Researcher: The target is an NlpE N-terminal domain-containing protein from Bacteroidota, possibly just one domain of it: MKSFSKIQFFIMAIAAILFNACNNGNQPSLDGTYINHAEGEFSIADDTLEVEHVQQRHYLIHRKTGFRIKNEAGKPGKLQQESEEWKAEYDIGSMSMTENKKARVISFDPDKGVLMLENSKYQRIN

The starting design is a 74-residue minibinder: QSPLGFDLDEIAKKLEEHGFSAKNAKRIAERVGKAETFQAALDVLENAKMSRKAFDELEKLLKEQVEGYGALNQ

Predicted starting complex, target first:
Amino acid sequence: MKSFSKIQFFIMAIAAILFNACNNGNQPSLDGTYINHAEGEFSIADDTLEVEHVQQRHYLIHRKTGFRIKNEAGKPGKLQQESEEWKAEYDIGSMSMTENKKARVISFDPDKGVLMLENSKYQRIN
Amino acid sequence: QSPLGFDLDEIAKKLEEHGFSAKNAKRIAERVGKAETFQAALDVLENAKMSRKAFDELEKLLKEQVEGYGALNQ
């Protein structure tokens, strides 16, 4: 009879630990680095979106693009780089952000770690 | 004759400004010019794989050309 109480206490302690872990660590976050690599007939590009929560529904998105334009023979040229920063506002109901420069919509699939922008799929790497 | 009234020389010139060779810029512009819908034209540009800046400038140019063509032919 007395050993039963010790077992129940141990089980409750394990459940509390698991409950805390679920509360603290397993909720999807949109923050992260999302990459897209694309090679076409005329160029090669690597595009990175670093998504950063600021407060409430407000995010910063740091975009970095590296690309090489192919010559007539299809050989990639020199690496060119481009960067910009967007402010974005997240809508929980649609799981999307609207960025401030062109009102482009950025859609998220947190379960797959994916974001979509203008028909391009970006994969989260972290 | 482009179905949407695109000015292919102007499109090719913009592509050259973004570093495409004259030959490749002309090839891309010719494919854009064959598009029967605005989205198909944008798909040609997306498949060319260019910078975000270049794509945005080309999209703006195409919108201006389509709007101008529609106004002149109405």

How does it sit on the target?

Modeller: The structures and binding outcomes here are all computed predictions, not measurements. The binder's second helix and the loop before it gather around target Phe42, with binder Arg27 and Arg31 forming salt bridges to target Glu41. The end of the third helix and the following loop hydrogen-bond to target Ser43. The fourth helix meets a mixture of target charges, including Arg63, Glu82, Lys102 and Glu118.

Researcher: Does Gly19→Val + Arg31→Glu in the binder weaken or strengthen its grip?

Modeller: It weakens the predicted grip, so the starting design stays. Binder Gly19 only grazes target Ile69, while Arg31 pairs with target Glu41. A glutamate there could repel that partner, and valine could strain the loop. The variant has no reliable modelled placement, so both explanations are inferences.

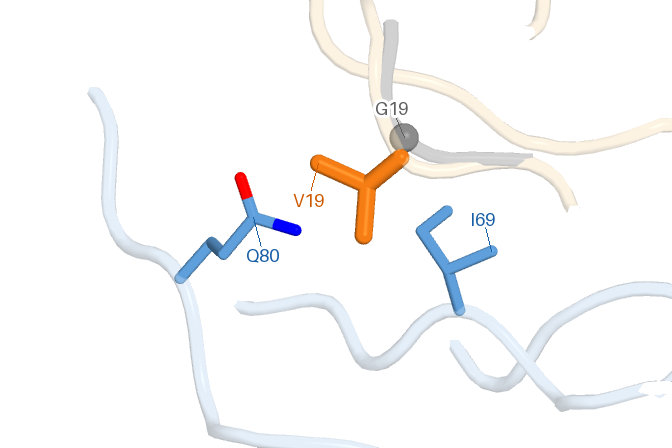
Gly19→Val is shown near target Ile69 and Gln80, with the old residue gray, the new one orange and target residues blue. Each close-up shows one of several predicted models, with close polar atoms joined by dashes; a bond that most other predictions lack is treated as absent in the text.

Researcher: Does binding rise after Phe20→Leu + Arg31→Gln?

Modeller: No, predicted binding falls sharply, and neither substitution is kept. Binder Phe20 rests against target Phe42 and Ile69. Leucine offers less surface, and glutamine cannot reproduce the salt bridge from binder Arg31 to target Glu41. How this variant sits is uncertain, and it cannot separate the two effects.

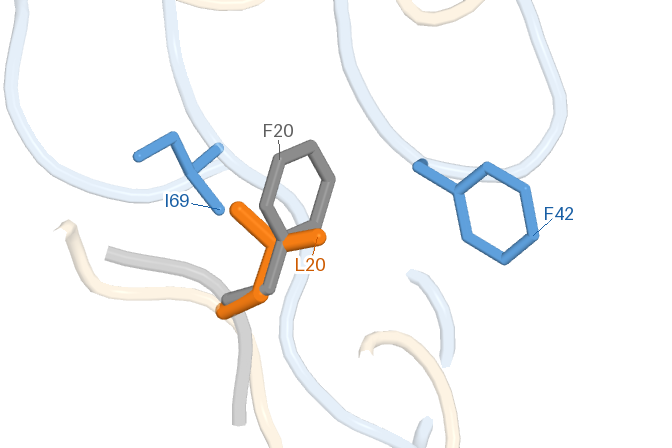
Phe20→Leu is shown with target Phe42 and Ile69.

Researcher: Following Arg27→Lys + Arg31→Lys, how does the binder compare with the best design so far?

Modeller: It is predicted to bind better, and both lysines carry forward. Each keeps a salt bridge to target Glu41, although only binder Lys27 still lies against target Phe42. Elsewhere, binder Arg52 loses its pairing with target Glu118. Lysine evidently supplies the charge this site suits, but the contacts do not explain the gain.

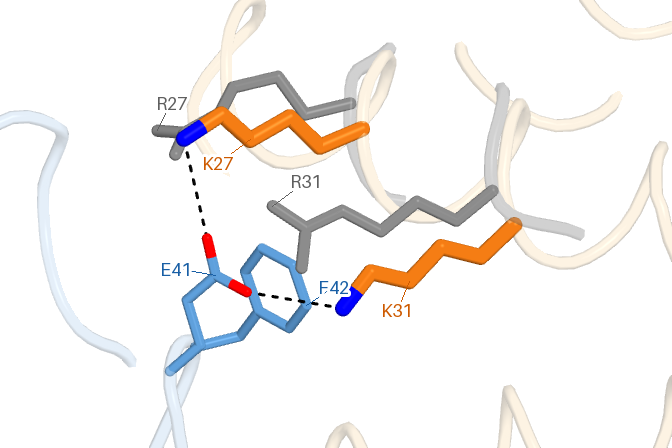
Arg27→Lys + Arg31→Lys is shown with target Glu41 and Phe42.

Researcher: I need a binder at least as good as the best design so far. Does Glu46→Arg clear that bar?

Modeller: Yes, it matches it in predicted binding, though it is not adopted. Binder Glu46, in the third helix, sits near the similarly charged target Glu118. Arginine lies against that residue and forms a salt bridge, yet the better charge match brings no clear benefit here.

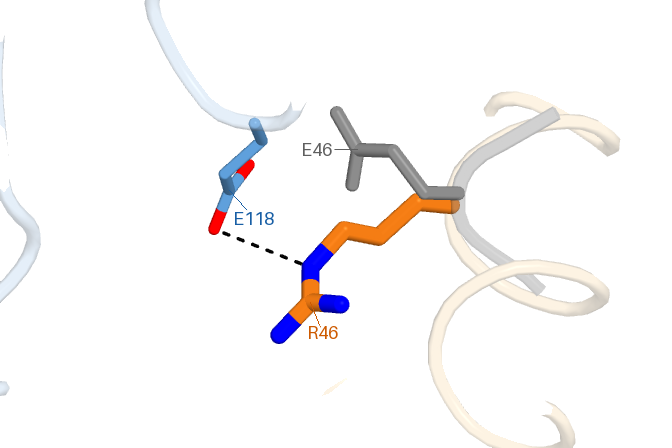
Glu46→Arg is shown with target Glu118.

Researcher: Does Lys26→Gln + Lys27→Arg favour or disfavour binding?

Modeller: It does neither in the prediction, so both lysines stay. Binder position 26 has no lasting target contact with either side chain. At position 27, arginine pairs with target Glu41 and leans on target Phe42 much as lysine does, suggesting that either positive residue serves.

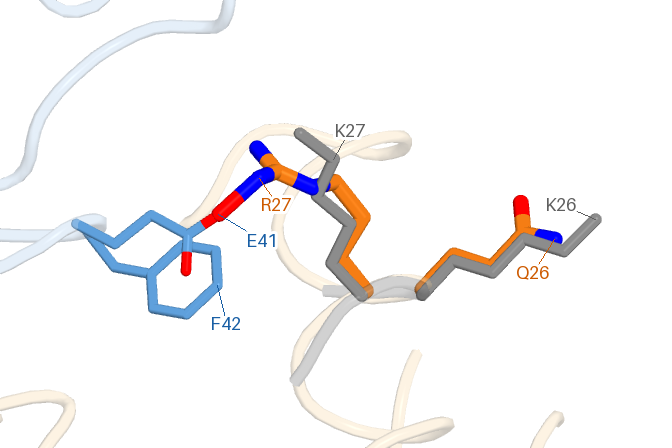
Lys26→Gln + Lys27→Arg is shown with target Glu41 and Phe42.

Researcher: Does Asn24→Trp + Ser51→Ile improve complementarity at the interface?

Modeller: No, predicted binding becomes much worse, and the pair is dropped. Binder Asn24 touches target Phe42 and hydrogen-bonds to the backbone of target Lys70 and Asn71, while binder Ser51 sits against target Phe67. Larger hydrophobic residues may crowd these sites and break those bonds, but there is no dependable arrangement of the complex to confirm it.

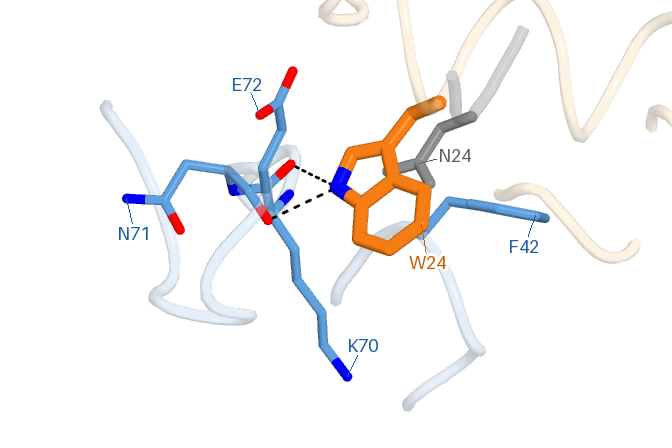
Asn24→Trp is shown with target Phe42, Lys70, Asn71 and Glu72.

Researcher: Does Lys49→Leu loosen or tighten the hold on the target?

Modeller: It tightens the predicted hold and is kept. Binder Lys49, in a loop, touches target Ala45 and bonds through its backbone to target Ser43. Leucine makes no persistent contact itself, but binder Ala48 now meets target Phe42, and binder Met50 meets target Ala38 and Ser43. The benefit may come from the loop settling so that these neighbours fit more closely.

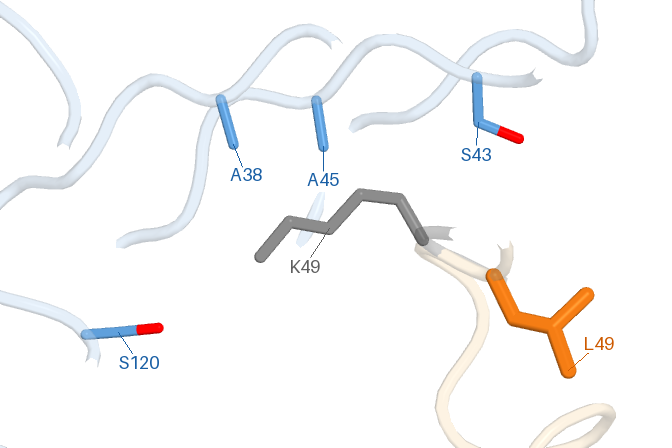
Lys49→Leu is shown with target Ala38, Ser43, Ala45 and Ser120.

Researcher: Does binding increase with Glu46→Arg + Glu64→Lys?

Modeller: Yes, it is predicted to rise, and both substitutions carry forward. Binder Arg46 again replaces a like-charge encounter with a salt bridge to target Glu118. Binder position 64 has no stable target contact before or after. Since Glu46→Arg alone is neutral in the earlier design, the gain could reflect Lys64, overall charge or the altered loop.

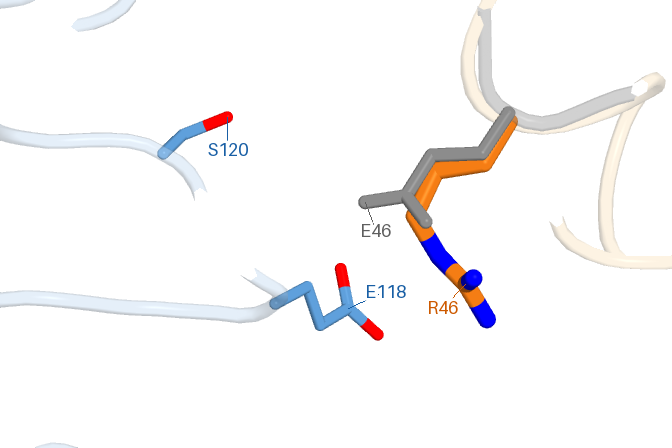
Glu46→Arg is shown with target Glu118 and Ser120.

Researcher: How does Asn24→His + Asp56→Glu compare with the best design so far?

Modeller: It is expected to bind comparably and is not kept. Histidine preserves the contact with target Phe42 and the bond to target Lys70's backbone, losing the bond to target Asn71 but touching target Glu72. Binder Glu56 retains the salt bridge to target Lys102 while approaching the negative target Glu84. Small gains and losses may cancel.

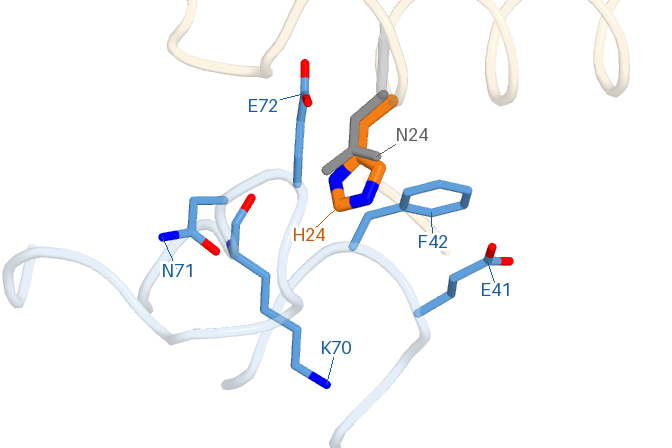
Asn24→His is shown with target Glu41, Phe42, Lys70, Asn71 and Glu72.

Researcher: Is Lys27→Tyr + Met50→His at least as good as the best design so far?

Modeller: No, its predicted binding falls short, so it is set aside. Tyrosine still touches target Phe42 but gives up the salt bridge to target Glu41. Histidine hydrogen-bonds to target Ser43, yet loses methionine's contacts with target Ala38 and Phe67. Either the missing charge or the reduced nonpolar contact could be responsible.

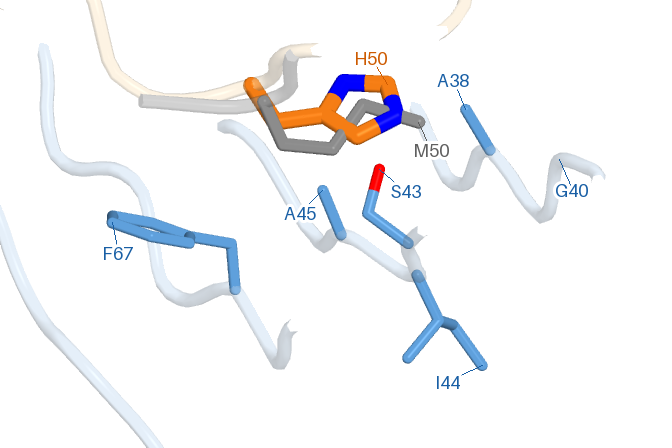
Met50→His is shown with target Ala38, Ser43, Ala45 and Phe67.

Researcher: Is binding favoured or disfavoured by Phe20→Ala + Lys53→Tyr?

Modeller: It is disfavoured in the prediction, and neither is retained. Alanine loses the ring's contact with target Phe42 and scarcely reaches target Ile69. Tyrosine only brushes target Glu82, to which binder Lys53 makes a backbone hydrogen bond. Both losses plausibly matter.

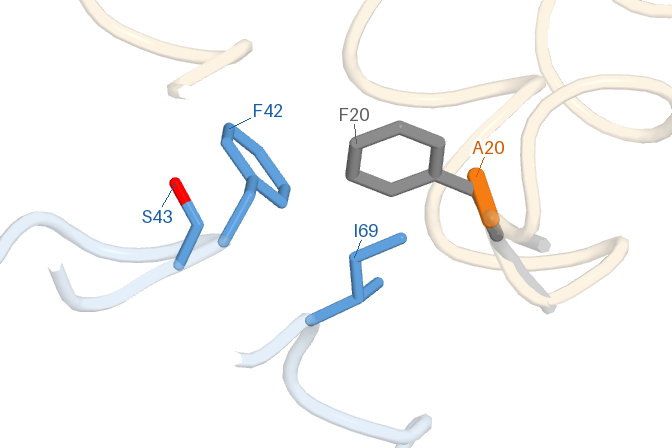
Phe20→Ala is shown with target Phe42, Ser43 and Ile69.

Researcher: Does Arg46→Phe + Ala48→Asn improve the fit to the target?

Modeller: No, modelled binding worsens, so the design is unchanged. Phenylalanine lies against target Glu118 but cannot form arginine's salt bridge. Asparagine still touches target Phe42, but the backbone bond from binder position 48 to target Ser43 disappears. The third helix thus loses two polar links, whose separate costs are unknown.

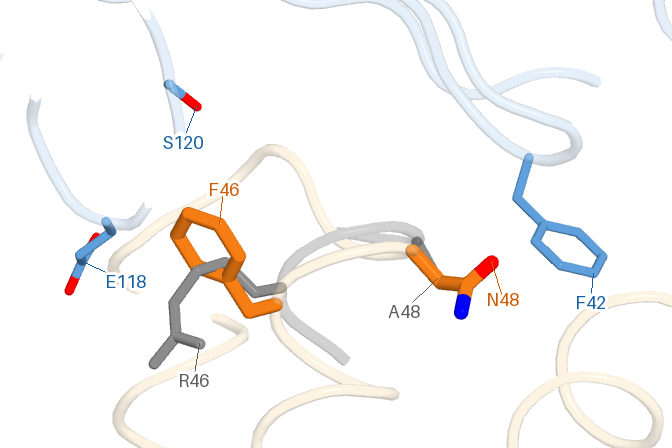
Arg46→Phe + Ala48→Asn is shown with target Phe42, Glu118 and Ser120.

Researcher: Does Phe20→Leu + Glu59→Lys weaken or strengthen the grip?

Modeller: Neither, the predicted grip is essentially unchanged, and the pair is not adopted. Leucine reaches target Ile69 but no longer target Phe42, and binder position 59 loses its salt bridge to target Lys102. New contacts from binder Arg52 to target Thr65 and Glu84 may compensate. Leucine's tolerance here casts suspicion on Arg31→Gln in their earlier pairing, although the surrounding design differs.

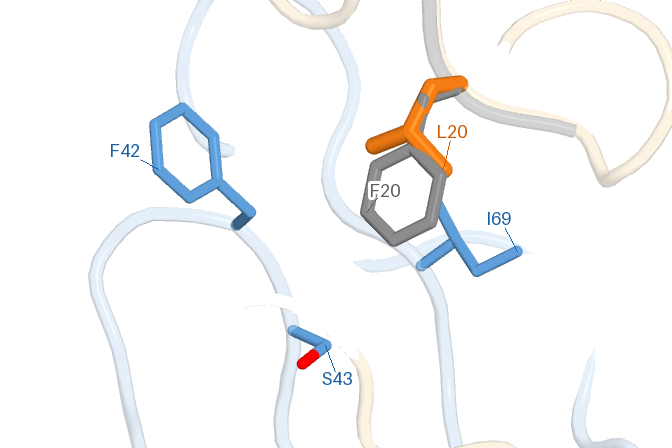
Phe20→Leu is shown with target Phe42, Ser43 and Ile69.

Researcher: Does binding rise after Lys14→Leu?

Modeller: No, computed binding stays flat, and lysine remains. This position in the binder's first helix makes no sustained target contact with either residue, which probably explains why losing its charge matters little.

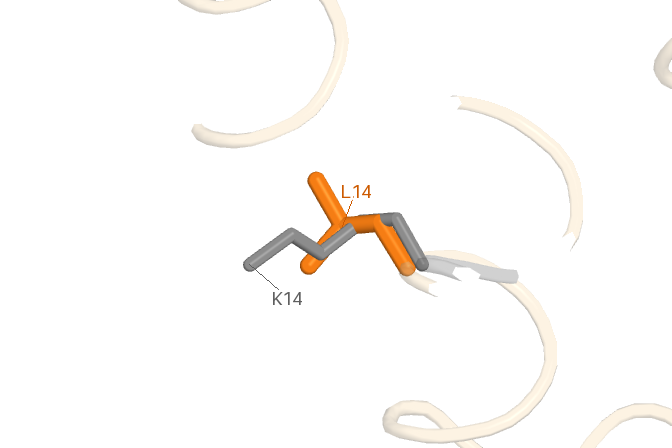
Lys14→Leu is shown with no target residue near enough to draw.

Researcher: With Phe20→Tyr + Met50→Arg, how does the binder compare with the best design so far?

Modeller: It is predicted to bind similarly and is not carried forward. Tyrosine preserves the aromatic contacts with target Phe42 and Ile69. Arginine keeps methionine's contacts with target Ala45 and Phe67 while losing target Ala38 and Ser43. Its long hydrocarbon stem may partly stand in for methionine.

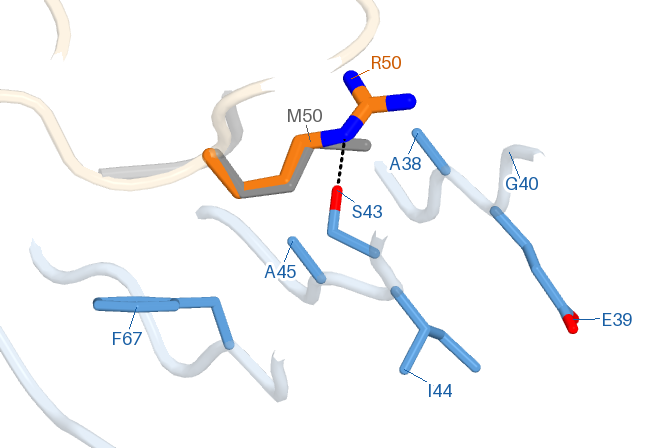
Met50→Arg is shown with target Ala38, Ser43, Ala45 and Phe67.

Researcher: Does Lys23→Tyr + Lys53→Arg reach the standard of the best design so far?

Modeller: Yes, it matches it in predicted binding, without replacing it. Tyrosine rests on target Glu72 as lysine does. At binder position 53, a salt bridge to target Glu82 replaces a backbone hydrogen bond to the same residue. Both positions keep their partners, which may explain the even result.

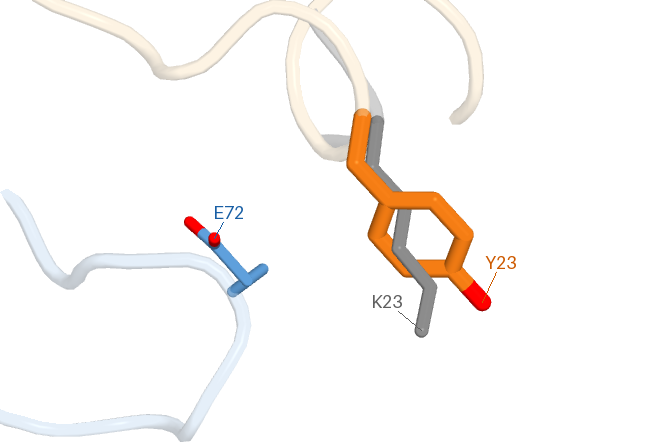
Lys23→Tyr is shown with target Glu72.

Researcher: Does Arg52→Pro favour or disfavour binding?

Modeller: It is predicted to do neither, so arginine stays. Binder Arg52, at the start of the fourth helix, pairs with target Glu118 but sits near the positive target Arg63 and Arg104. Proline removes both attraction and repulsion, possibly an even trade, and rests on target Thr65 and Glu82. The backbone bond to target Ser43 also shifts from binder Ala48 to Leu49.

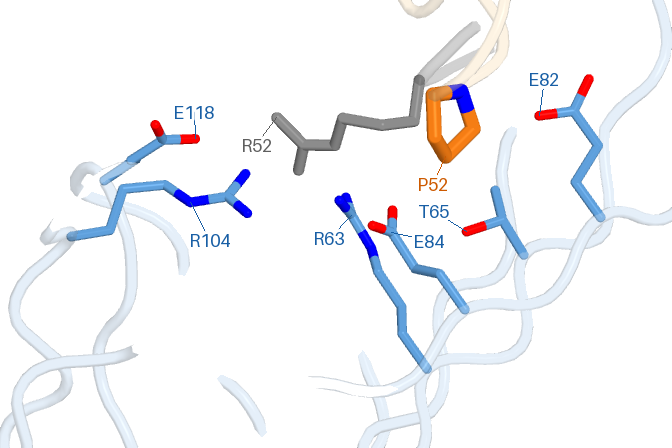
Arg52→Pro is shown with target Arg63, Thr65, Glu82, Arg104 and Glu118.

Researcher: Does Phe20→Leu + Asp56→Glu improve complementarity?

Modeller: No, predicted binding is about the same, and neither is kept. Leucine again holds target Ile69 and loses target Phe42. Binder Glu56 touches target Lys102 without aspartate's salt bridge and nears the negative target Glu84. Binder Arg52 exchanges its pairing with target Glu118 for contacts with target Thr65 and Glu84, perhaps offsetting the losses.

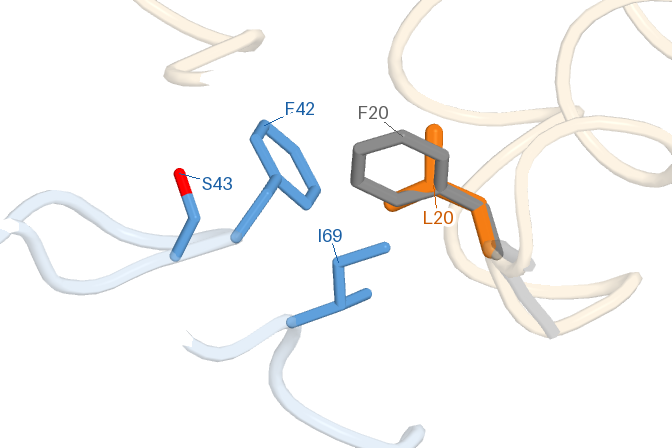
Phe20→Leu is shown with target Phe42, Ser43 and Ile69.

Researcher: Does Phe38→Tyr + Arg52→Pro weaken or strengthen the grip?

Modeller: It strengthens the predicted grip, and both are kept. Proline sheds arginine's mixed charge interactions and nestles against target Arg63, Thr65 and Glu82. Binder Asp56 gains a salt bridge to target Lys101, and binder Met50 trades target Phe67 for Ile44. Proline alone is neutral in the same design, so Tyr38 appears to matter in this combination. Neither residue at binder position 38 steadily touches the target, so its effect is presumably indirect.

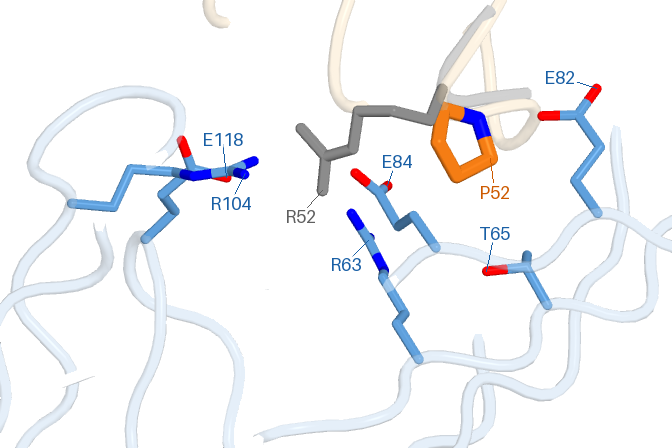
Arg52→Pro is shown with target Arg63, Thr65, Glu82, Arg104 and Glu118.

Researcher: Which design is best overall?

Modeller: The one carrying Arg27→Lys + Arg31→Lys + Phe38→Tyr + Glu46→Arg + Lys49→Leu + Arg52→Pro + Glu64→Lys. It is predicted to bind far better than the start, with a confidently modelled interface.

Its sequence is: QSPLGFDLDEIAKKLEEHGFSAKNAKKIAEKVGKAETYQAALDVLRNALMSPKAFDELEKLLKKQVEGYGALNQ

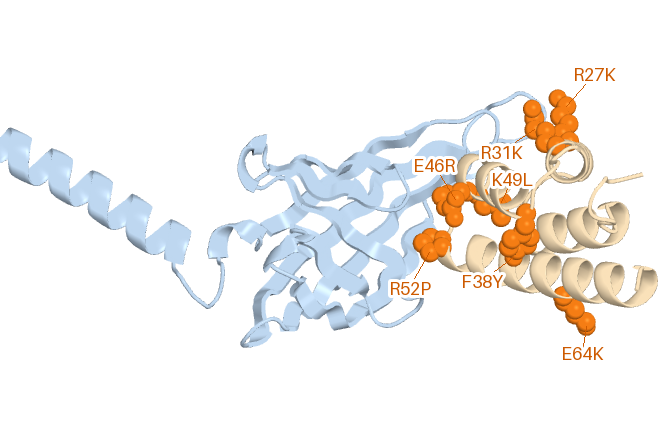
The final complex is shown with the target pale blue, the binder pale orange and side chains that differ from the start as orange spheres.

Researcher: What does this target want from a binder?

Modeller: The predictions favour surrounding target Phe42 with binder positions 20, 24, 27, 28, 31 and 48. Position 20 suits a sizeable hydrophobic or aromatic residue, and 24 one that hydrogen-bonds to the target backbone, such as asparagine or histidine. Positive residues at 27 and 31 suit target Glu41, though only Lys31 retains that salt bridge in the final design.

Further along the binder, they favour arginine at 46 facing target Glu118, alanine at 48 beside target Ser43, leucine at 49 and a long, flexible side chain at 50. Proline at 52 helps when accompanied by tyrosine at 38. Binder Ser51 and the backbone of Lys53 bond to target Glu82, while acidic residues at 56 and 59 meet the target's Lys101 and Lys102 patch, with some room for variation.

The predictions argue against removing positive charge at binder positions 27 or 31, shrinking 20 to alanine, or introducing bulky hydrophobic residues at 24 and 51. Val19, Phe46, Asn48, His50 and Tyr53 also belong to variants predicted to bind worse. Each warning comes from paired substitutions, so it applies most firmly to the pair.